Design review of a nanobody against an Enterobacteriaceae DNA-binding protein

The target is a DNA-binding protein from Enterobacteriaceae, or possibly one domain of it: MALNQAEEEILERKTARWVYEQGRGVTAKEVAKRFRLHIHMARLVIHRIMRRTDGIRCELLGTYEKTRGGSRLVKYFSVIYLPKEYQPKGSKTERYPDNER

The starting nanobody, numbered sequentially rather than by an antibody scheme, is: DVQLVESGGGLVQPGGSLRLSCAASGFTFNNYQMGWFRQAPGKEREFIGSIVVRSGRTFYAVSEKGRFTISRDNSKNTLYLQMNSLRPEDTAVYYCAAADLFGDSDGFDYWGQGTLVTVSS

Modelled complex:
């Protein structure tokens, strides 16, 4: 069952905010666990956030790591800047430099 | 179809420099993380470093000692490896590789055929 556009927007904003609050890159597995999503939906949410044009700045990058299953490229998603309108009410506001397109 | 073609390999003296190129086609370059690997005879393939094409952010293997620089030119869909202060131990076949950051794979999906670099007196 696919989410409607309003549900997708809410999930994307909550996800972007949560990732921003982590202060680090997160894996799709971490997002899936946090929001109780199948892994493919977590990846889709990440990719949708990456495609937004509303001032959320983010990065998806891979690091080449040794794992129990051998070497692989582990992908990390970070939210570098979150516009004030997406931050929790009552939080202290830190303004990062604007990210011009 | 995705293609990666390395060039610029050859014979070089110790202490010399060489710039390798990797021409990419068949995919949206800006959505990829590109990497350089090498494999010396009888040894396992070794990661050198990578670049996130969109941002230009680079990552180098811990063993790399600052002699190699990865760059790209988005207008030419081309990845570069600048190698300086070359040593005989750098003799290897050098490969470029591409990882689709938006794909489901946990690795580099596409590989070039390699270009030979020989460092010898």
């Amino acid at each position: 069952m696919a989410l409607n556009q309003a549900e997708e927007e809410i999930l994307e904003r909550k996800t972007a905010r949560w990732v921003y609050e982590q202060g680090r890159g997160v894996t799709a597995k971490e997002v899936a666990k946090r929001f109780r999503l199948h892994i493919h939906m977590a990846r889709l949410v990440i990719h949708r956030i990456m495609r937004r044009t509303d001032g959320i700045r983010c990065e998806l990058l891979g690091t080449y790591e040794k794992t129990r299953g051998g070497s692989r490229l582990v992908k990390y998603f970070s939210v570098i800047y979150l516009p004030k309108e997406y931050q929790p009410k009552g939080s202290k506001t830190e303004r990062y430099p604007d990210n011009e397109r | 179809d995705v293609q990666l073609v390395e060039s610029g390999g050859g014979l070089v003296q110790p202490g010399g420099s060489l710039r390798l190129s990797c021409a990419a086609s068949g995919f949206t370059f800006n959505n990829y993380q590109m990497g350089w690997f090498r494999q010396a005879p009888g040894k396992e393939r070794e990661f050198i470093g990578s670049i996130v094409v969109r941002s230009g952010r680079t990552f180098y293997a811990v063993s790399e000692k600052g002699r190699f620089t990865i760059s790209r030119d988005n207008s030419k869909n081309t990845l570069y490896l600048q190698m300086n202060s070359l040593r005989p131990e750098d003799t290897a076949v050098y490969y470029c590789a591409a990882a689709d950051l938006f794909g489901d794979s946990d690795g580099f999906d596409y590989w070039g055929q390699g270009t030979l670099v020989t460092v010898s007196s």

All structures and binding outcomes here are computed, not measured.

The first candidate carries L101T in the binder's CDR3, which leaves predicted affinity lower than in the starting design. Leu101 rests against the target's Leu60 and Leu61, whereas the threonine variant cannot be placed reliably. A shorter, more polar side chain probably covers these leucines less well.

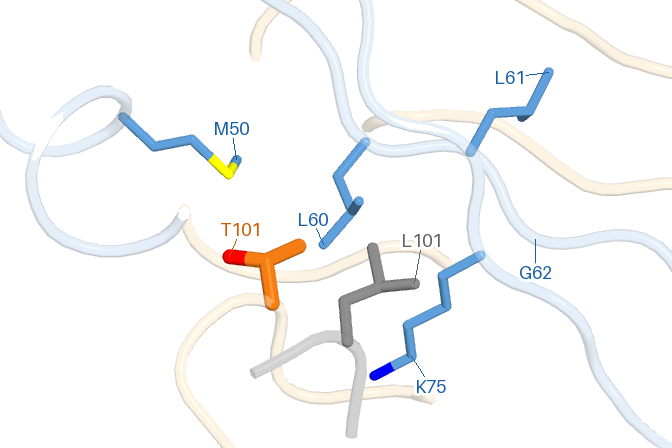
L101T is shown with the old side chain in gray, the new one in orange, and target residues including Leu60 and Leu61 in blue. In every panel, a dashed line is a polar contact in that particular model; the discussion ignores those that don't recur across predictions.

The V52N variant, altered in CDR2, is predicted to outperform the starting design. Asn52 keeps valine's contact with the target's Leu61 and adds a hydrogen bond to the backbone of neighboring Leu60, a plausible source of the gain. The binder's Leu101 meanwhile trades its contact with target Leu61 for a backbone hydrogen bond to target Lys75. This candidate becomes the parent sequence, on which further replacements are made.

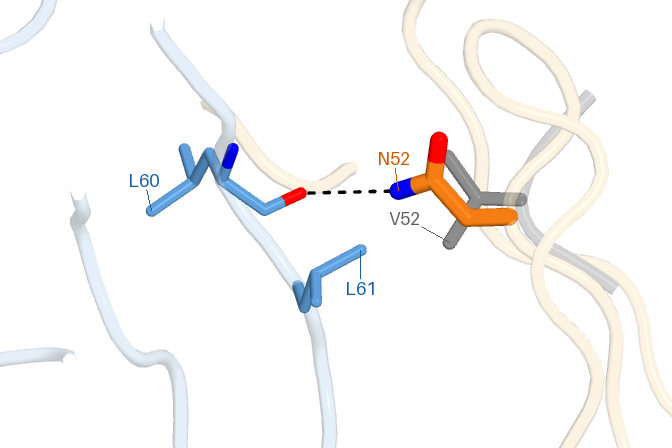
V52N is shown beside target Leu60 and Leu61.

With L101D, the modelled complex seems far more loosely bound than with the parent sequence. Leucine lies against the target's Leu60, and aspartate yields no dependable pose. Burying a carboxylate on that nonpolar surface would likely be costly.

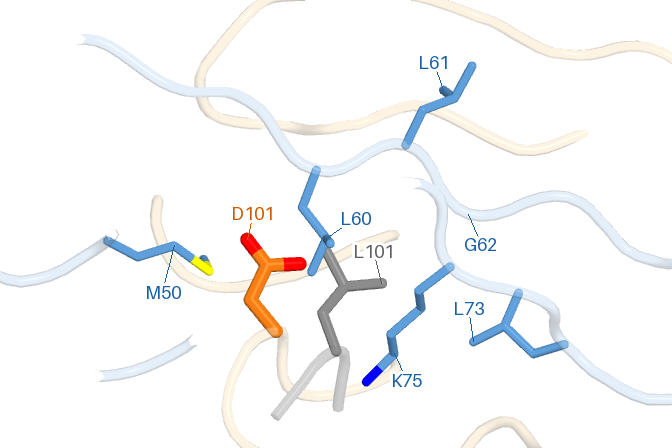
L101D is shown with target Met50, Leu60, Leu61 and Lys75.

Predicted binding of the N52S variant is severely impaired. Asn52 engages both the backbone of target Leu60 and the adjacent Leu61, but with serine the binder's position is uncertain. Serine may lack both the reach of asparagine and the nonpolar surface of valine.

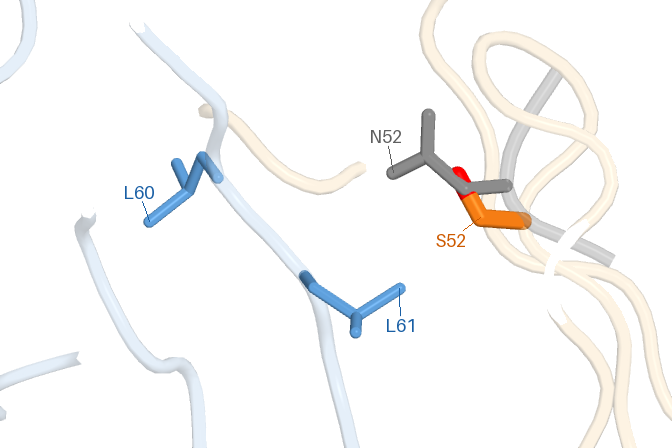
N52S is shown beside target Leu60 and Leu61.

It would seem that L101V leaves computed affinity much lower. No convincing complex emerges, although valine is hydrophobic. Like threonine, it is short and branches close to the backbone, so it may fail to reach target Leu60 as leucine does.

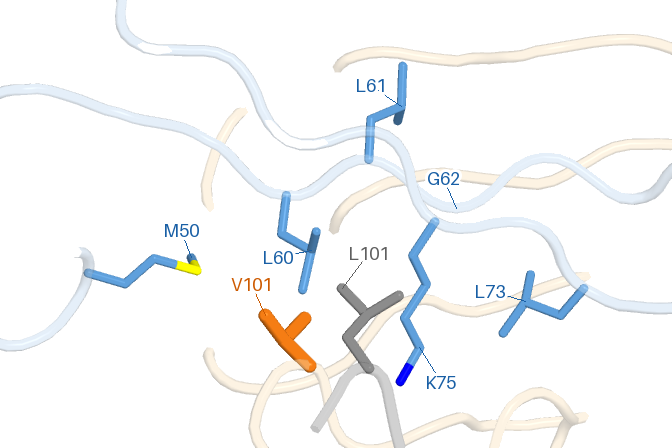
L101V is shown among target Met50, Leu60, Leu61 and Leu73.

The D106W variant is predicted to underperform the parent sequence by a wide margin. Asp106 in CDR3 leans on the target's Arg72 and pairs backbone to backbone with its Leu73. Tryptophan gives no settled arrangement, perhaps because its bulk obstructs that close approach.

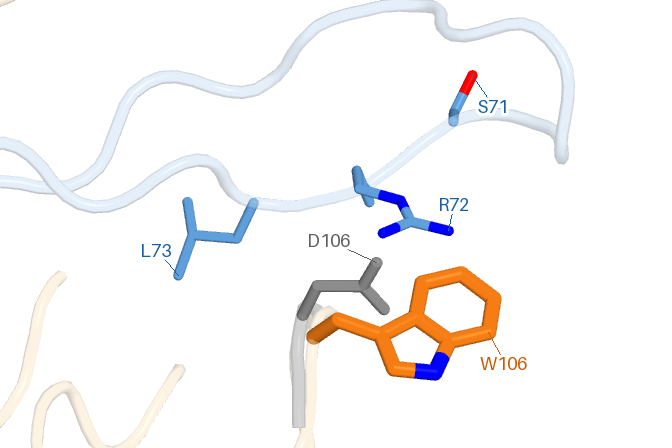
D106W is shown with target Ser71, Arg72 and Leu73.

With F59T, A99M and D100I together, the predicted complex seems much looser. In the parent sequence, Phe59 covers target Leu61, Ala99 grazes target Leu73, and the Asp100 backbone bonds to target Lys75. The candidate has no reliable pose. Lost aromatic packing or crowding in CDR3 could be responsible, but the effects cannot be separated.

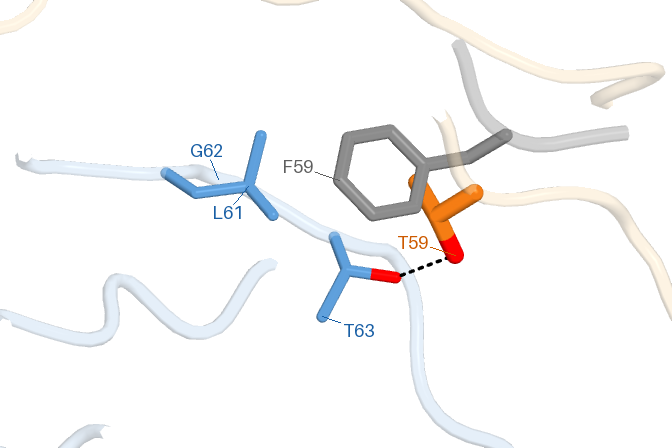
F59T is shown near target Leu61, Gly62 and Thr63.

Modelled binding is greatly impaired by S55K. Ser55 in CDR2 hydrogen-bonds to the target's Glu59, and the lysine variant is not docked with any confidence. Its charge should suit a glutamate, so the difficulty may be fitting a long chain where a small hydroxyl sits.

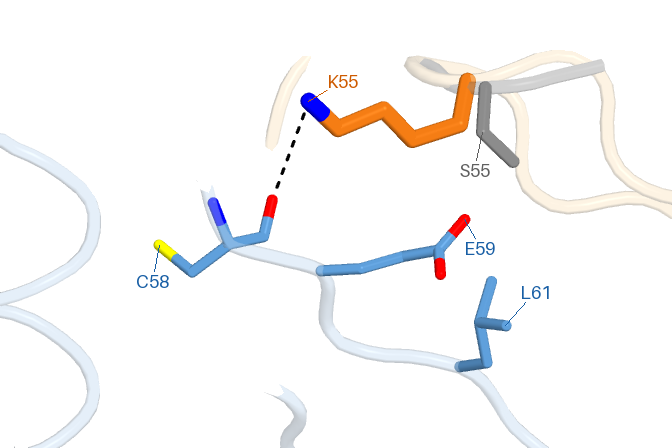
S55K is shown with target Cys58, Glu59 and Leu61.

Combining R57Y, D100F and G107W leaves expected affinity far lower. The binder's Arg57 forms a salt bridge with target Glu59 and lies on Leu61, its Asp100 backbone bonds to target Lys75, and its Gly107 just brushes target Leu73. The aromatic replacements produce no trustworthy complex, and either lost charge or added bulk might be the cause.

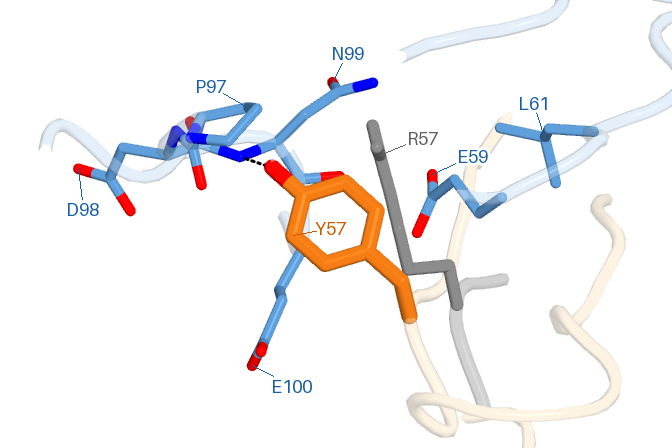
R57Y is shown with target residues including Glu59 and Leu61.

The candidate with F59I, L101F and F108W falls far short of the parent sequence in predicted binding. The original residues meet the target at Leu61, at Leu60, and at Tyr64 and Leu73, respectively. The replacements stay hydrophobic yet leave the pose unresolved, suggesting that shape matters at one or more of these sites.

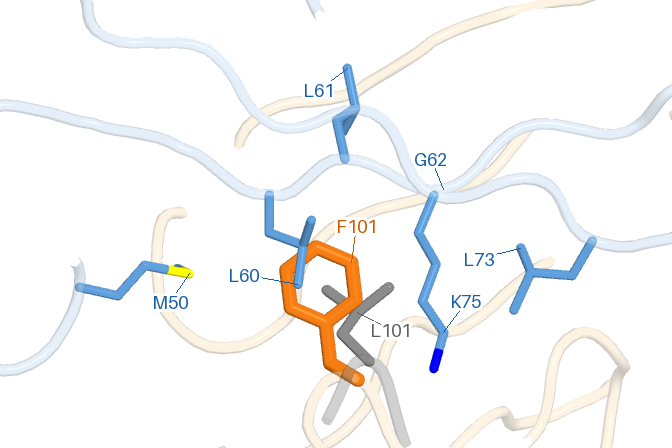
L101F is shown with target Met50, Leu60, Leu61 and Gly62.

With R57S, the computed complex seems more loosely bound. Serine can reproduce neither arginine's salt bridge to target Glu59 nor its long reach over Leu61, and no clear binding mode appears. This single replacement suggests that the Arg57 side chain contributes in its own right.

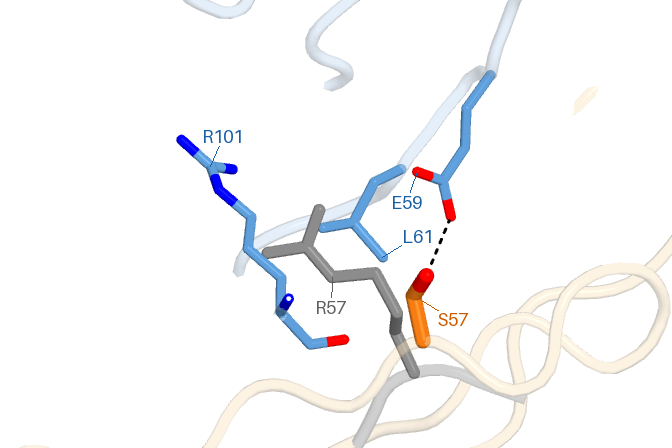
R57S is shown with target Glu59, Leu61 and Arg101.

Predicted binding with L101F alone is badly impaired. Leucine's fit against target Leu60 gives way to an uncertain placement. Since smaller, charged and now larger residues all fare worse, the site appears to select for leucine's particular shape.

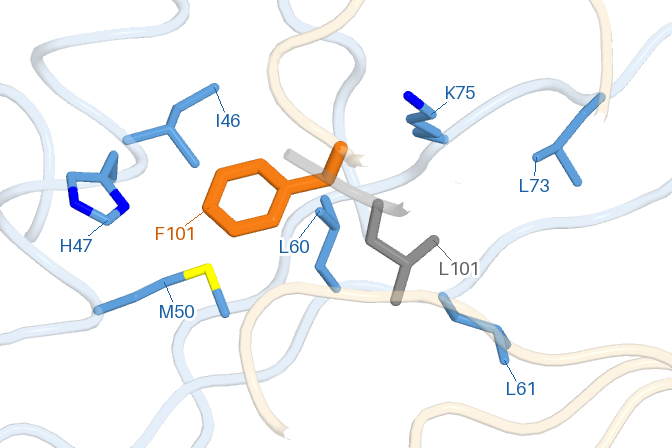
L101F is shown among target Ile46, His47, Met50 and Leu60.

It would seem that Q33E, F102L and G103S together lower predicted affinity. Glu33 in CDR1 preserves glutamine's contacts with target Gly62. Leu102 still touches the target's His47 and Leu60 but loses Met50, while Ser103 adds a side-chain hydrogen bond to target Lys75. The binder's Leu101 and Asp104 gain packing, but its Phe59 leaves target Leu61. The losses may outweigh the gains, though no single replacement can be blamed.

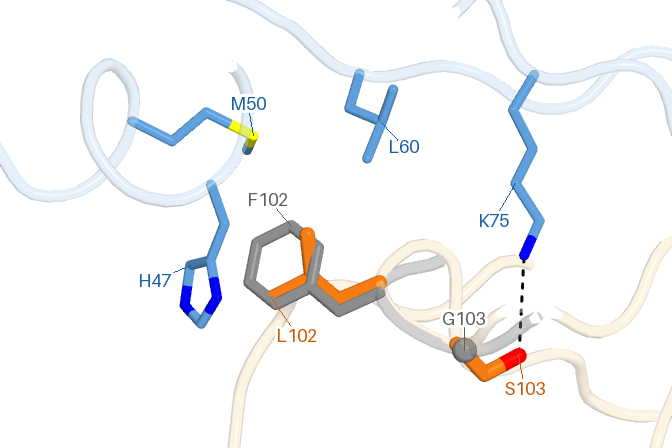
F102L and G103S are shown with target His47, Met50, Leu60 and Lys75.

The candidate with F102L, G103S and D106P roughly parallels the parent sequence in modelled binding and is not carried forward. Again Leu102 loses target Met50 and Ser103 adds a bond to target Lys75. Pro106 retains the contacts with target Arg72 and Leu73, so an acid seems dispensable there. Extra packing by the binder's Leu101 and Asp104 may offset hydrogen bonds lost by its Ser55 and Leu101.

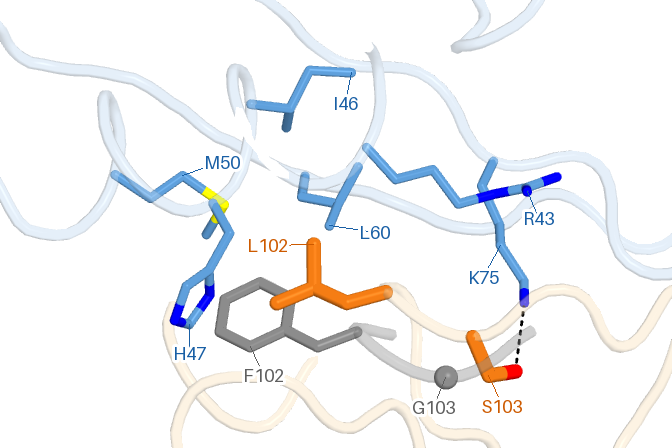
F102L and G103S are shown with target Arg43, His47, Met50 and Lys75.

With D106I, the predicted complex seems far less tightly bound. Aspartate's contacts with target Arg72 and Leu73 give way to no credible pose. As proline is accommodated and tryptophan is not, bulk or branching is a likelier cause than lost charge.

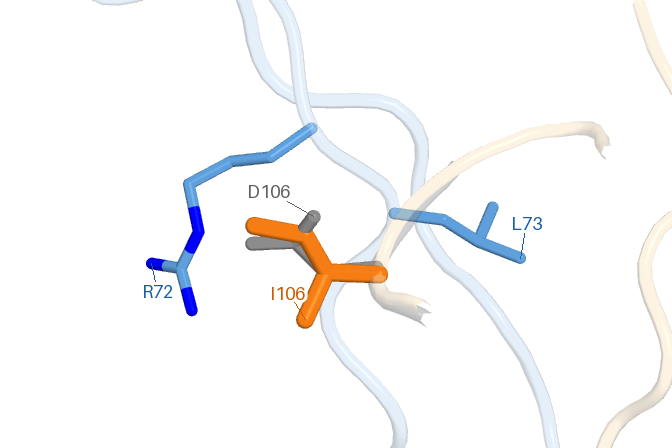
D106I is laid onto the parent sequence's pose beside target Arg72 and Leu73.

Computed binding is strongly impaired by Q33E, N52V and G103S together. The parent residues hydrogen-bond to the target's Gly62, Leu60 and Lys75, respectively, and the candidate cannot be positioned with confidence. Valine cannot make asparagine's side-chain bond, which may explain part of the drop, but the other replacements could contribute.

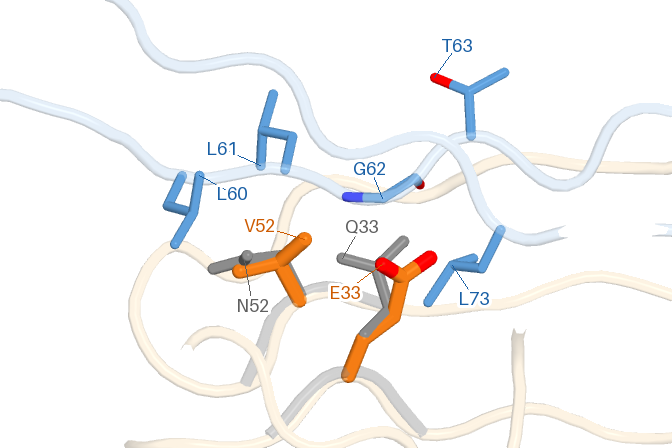
Q33E and N52V are laid onto the parent sequence's pose near target Leu60, Leu61 and Gly62.

Together, F29S, S105G and D106G leave predicted affinity higher. Binder position 29 has no steady target contact before or after. Gly105 and Gly106 keep the backbone bonds to target Lys75 and Leu73, though packing against Arg72 disappears. The binder's Arg54 now meets target Met50, while its Ser55 and Asp100 lose hydrogen bonds. Glycines may let CDR3 settle with less strain, but the contacts do not clearly explain the gain. All three replacements enter the parent sequence.

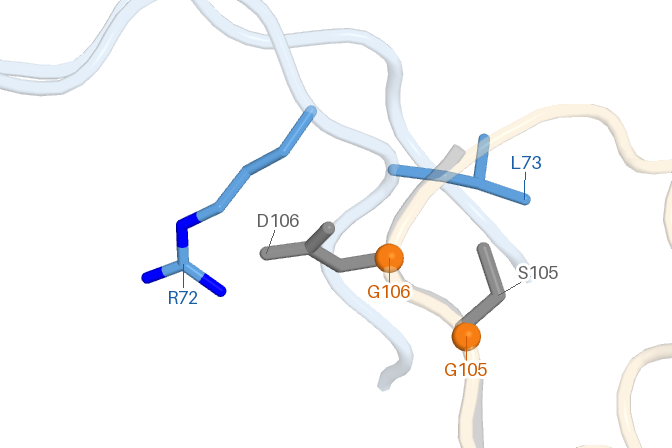
D106G and S105G are shown beside target Arg72 and Leu73.

The G103S variant is predicted to outperform this new parent sequence and replaces it. Ser103 makes the same backbone hydrogen bond to target Lys75 as glycine, so the contacts offer no explanation, though serine might usefully restrict the loop. The earlier combinations containing G103S show no gain, possibly because of the accompanying replacements or the different parent.

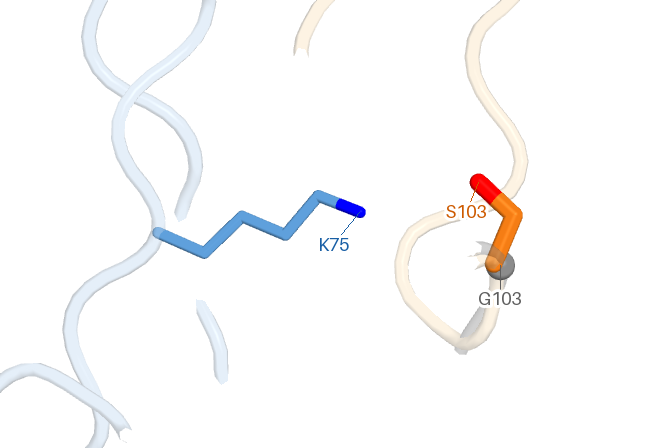
G103S is shown beside target Lys75.

With R57K, the modelled complex seems about as tightly bound, and the parent sequence keeps arginine. Lysine preserves the salt bridge to target Glu59 but not the contact with Leu61, and the binder's Arg54 loses a hydrogen bond to the target's Met50 backbone. Set beside R57S, this suggests that positive charge matters more here than packing.

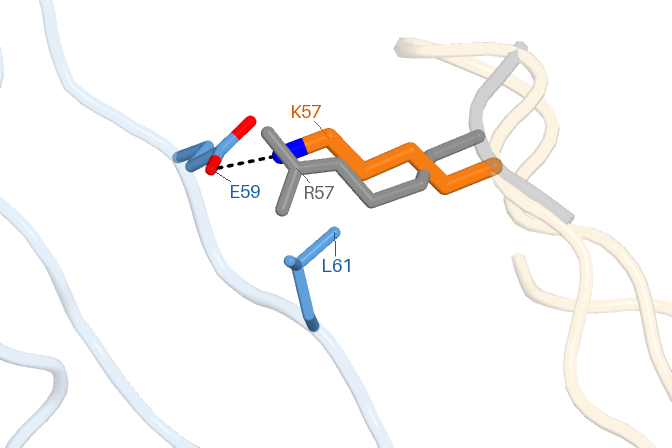
R57K is shown with target Glu59 and Leu61.

The best design overall carries F29S, V52N, G103S, S105G and D106G. It is predicted to bind far better than the starting design, with moderate confidence in its interface: DVQLVESGGGLVQPGGSLRLSCAASGFTSNNYQMGWFRQAPGKEREFIGSINVRSGRTFYAVSEKGRFTISRDNSKNTLYLQMNSLRPEDTAVYYCAAADLFSDGGGFDYWGQGTLVTVSS

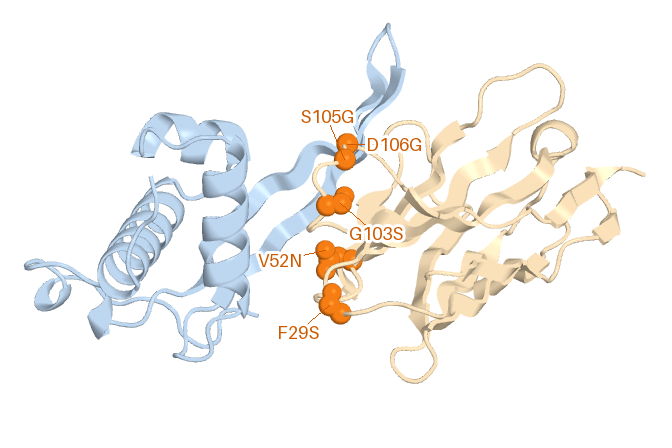
The final complex is shown with the target in pale blue, the binder in pale orange, and side chains that differ from the start as orange spheres.

The predictions favor a binder that covers the target's nonpolar strand residues while bonding to their backbone. Along the target's Glu59 to Gly62, that means asparagine at binder position 52, a long positive side chain at 57 and specifically leucine at 101, supported by Gln33 and Phe59. The binder's Phe37, Phe47 and Phe108 meet target Tyr64. On the helical side, its Phe102 lies against target His47, Met50 and Arg51, its Arg54 engages Met50, and its Asp104 pairs with target Arg43.

Near the target's Leu73 and Lys75, CDR3 works largely through its backbone, and the predictions favor small residues: serine at 103 and glycines at 105 and 106, the glycines tested only together with F29S. They disfavor tryptophan or isoleucine at binder position 106, serine at 52 or 57, lysine at 55, and every tested substitute for Leu101.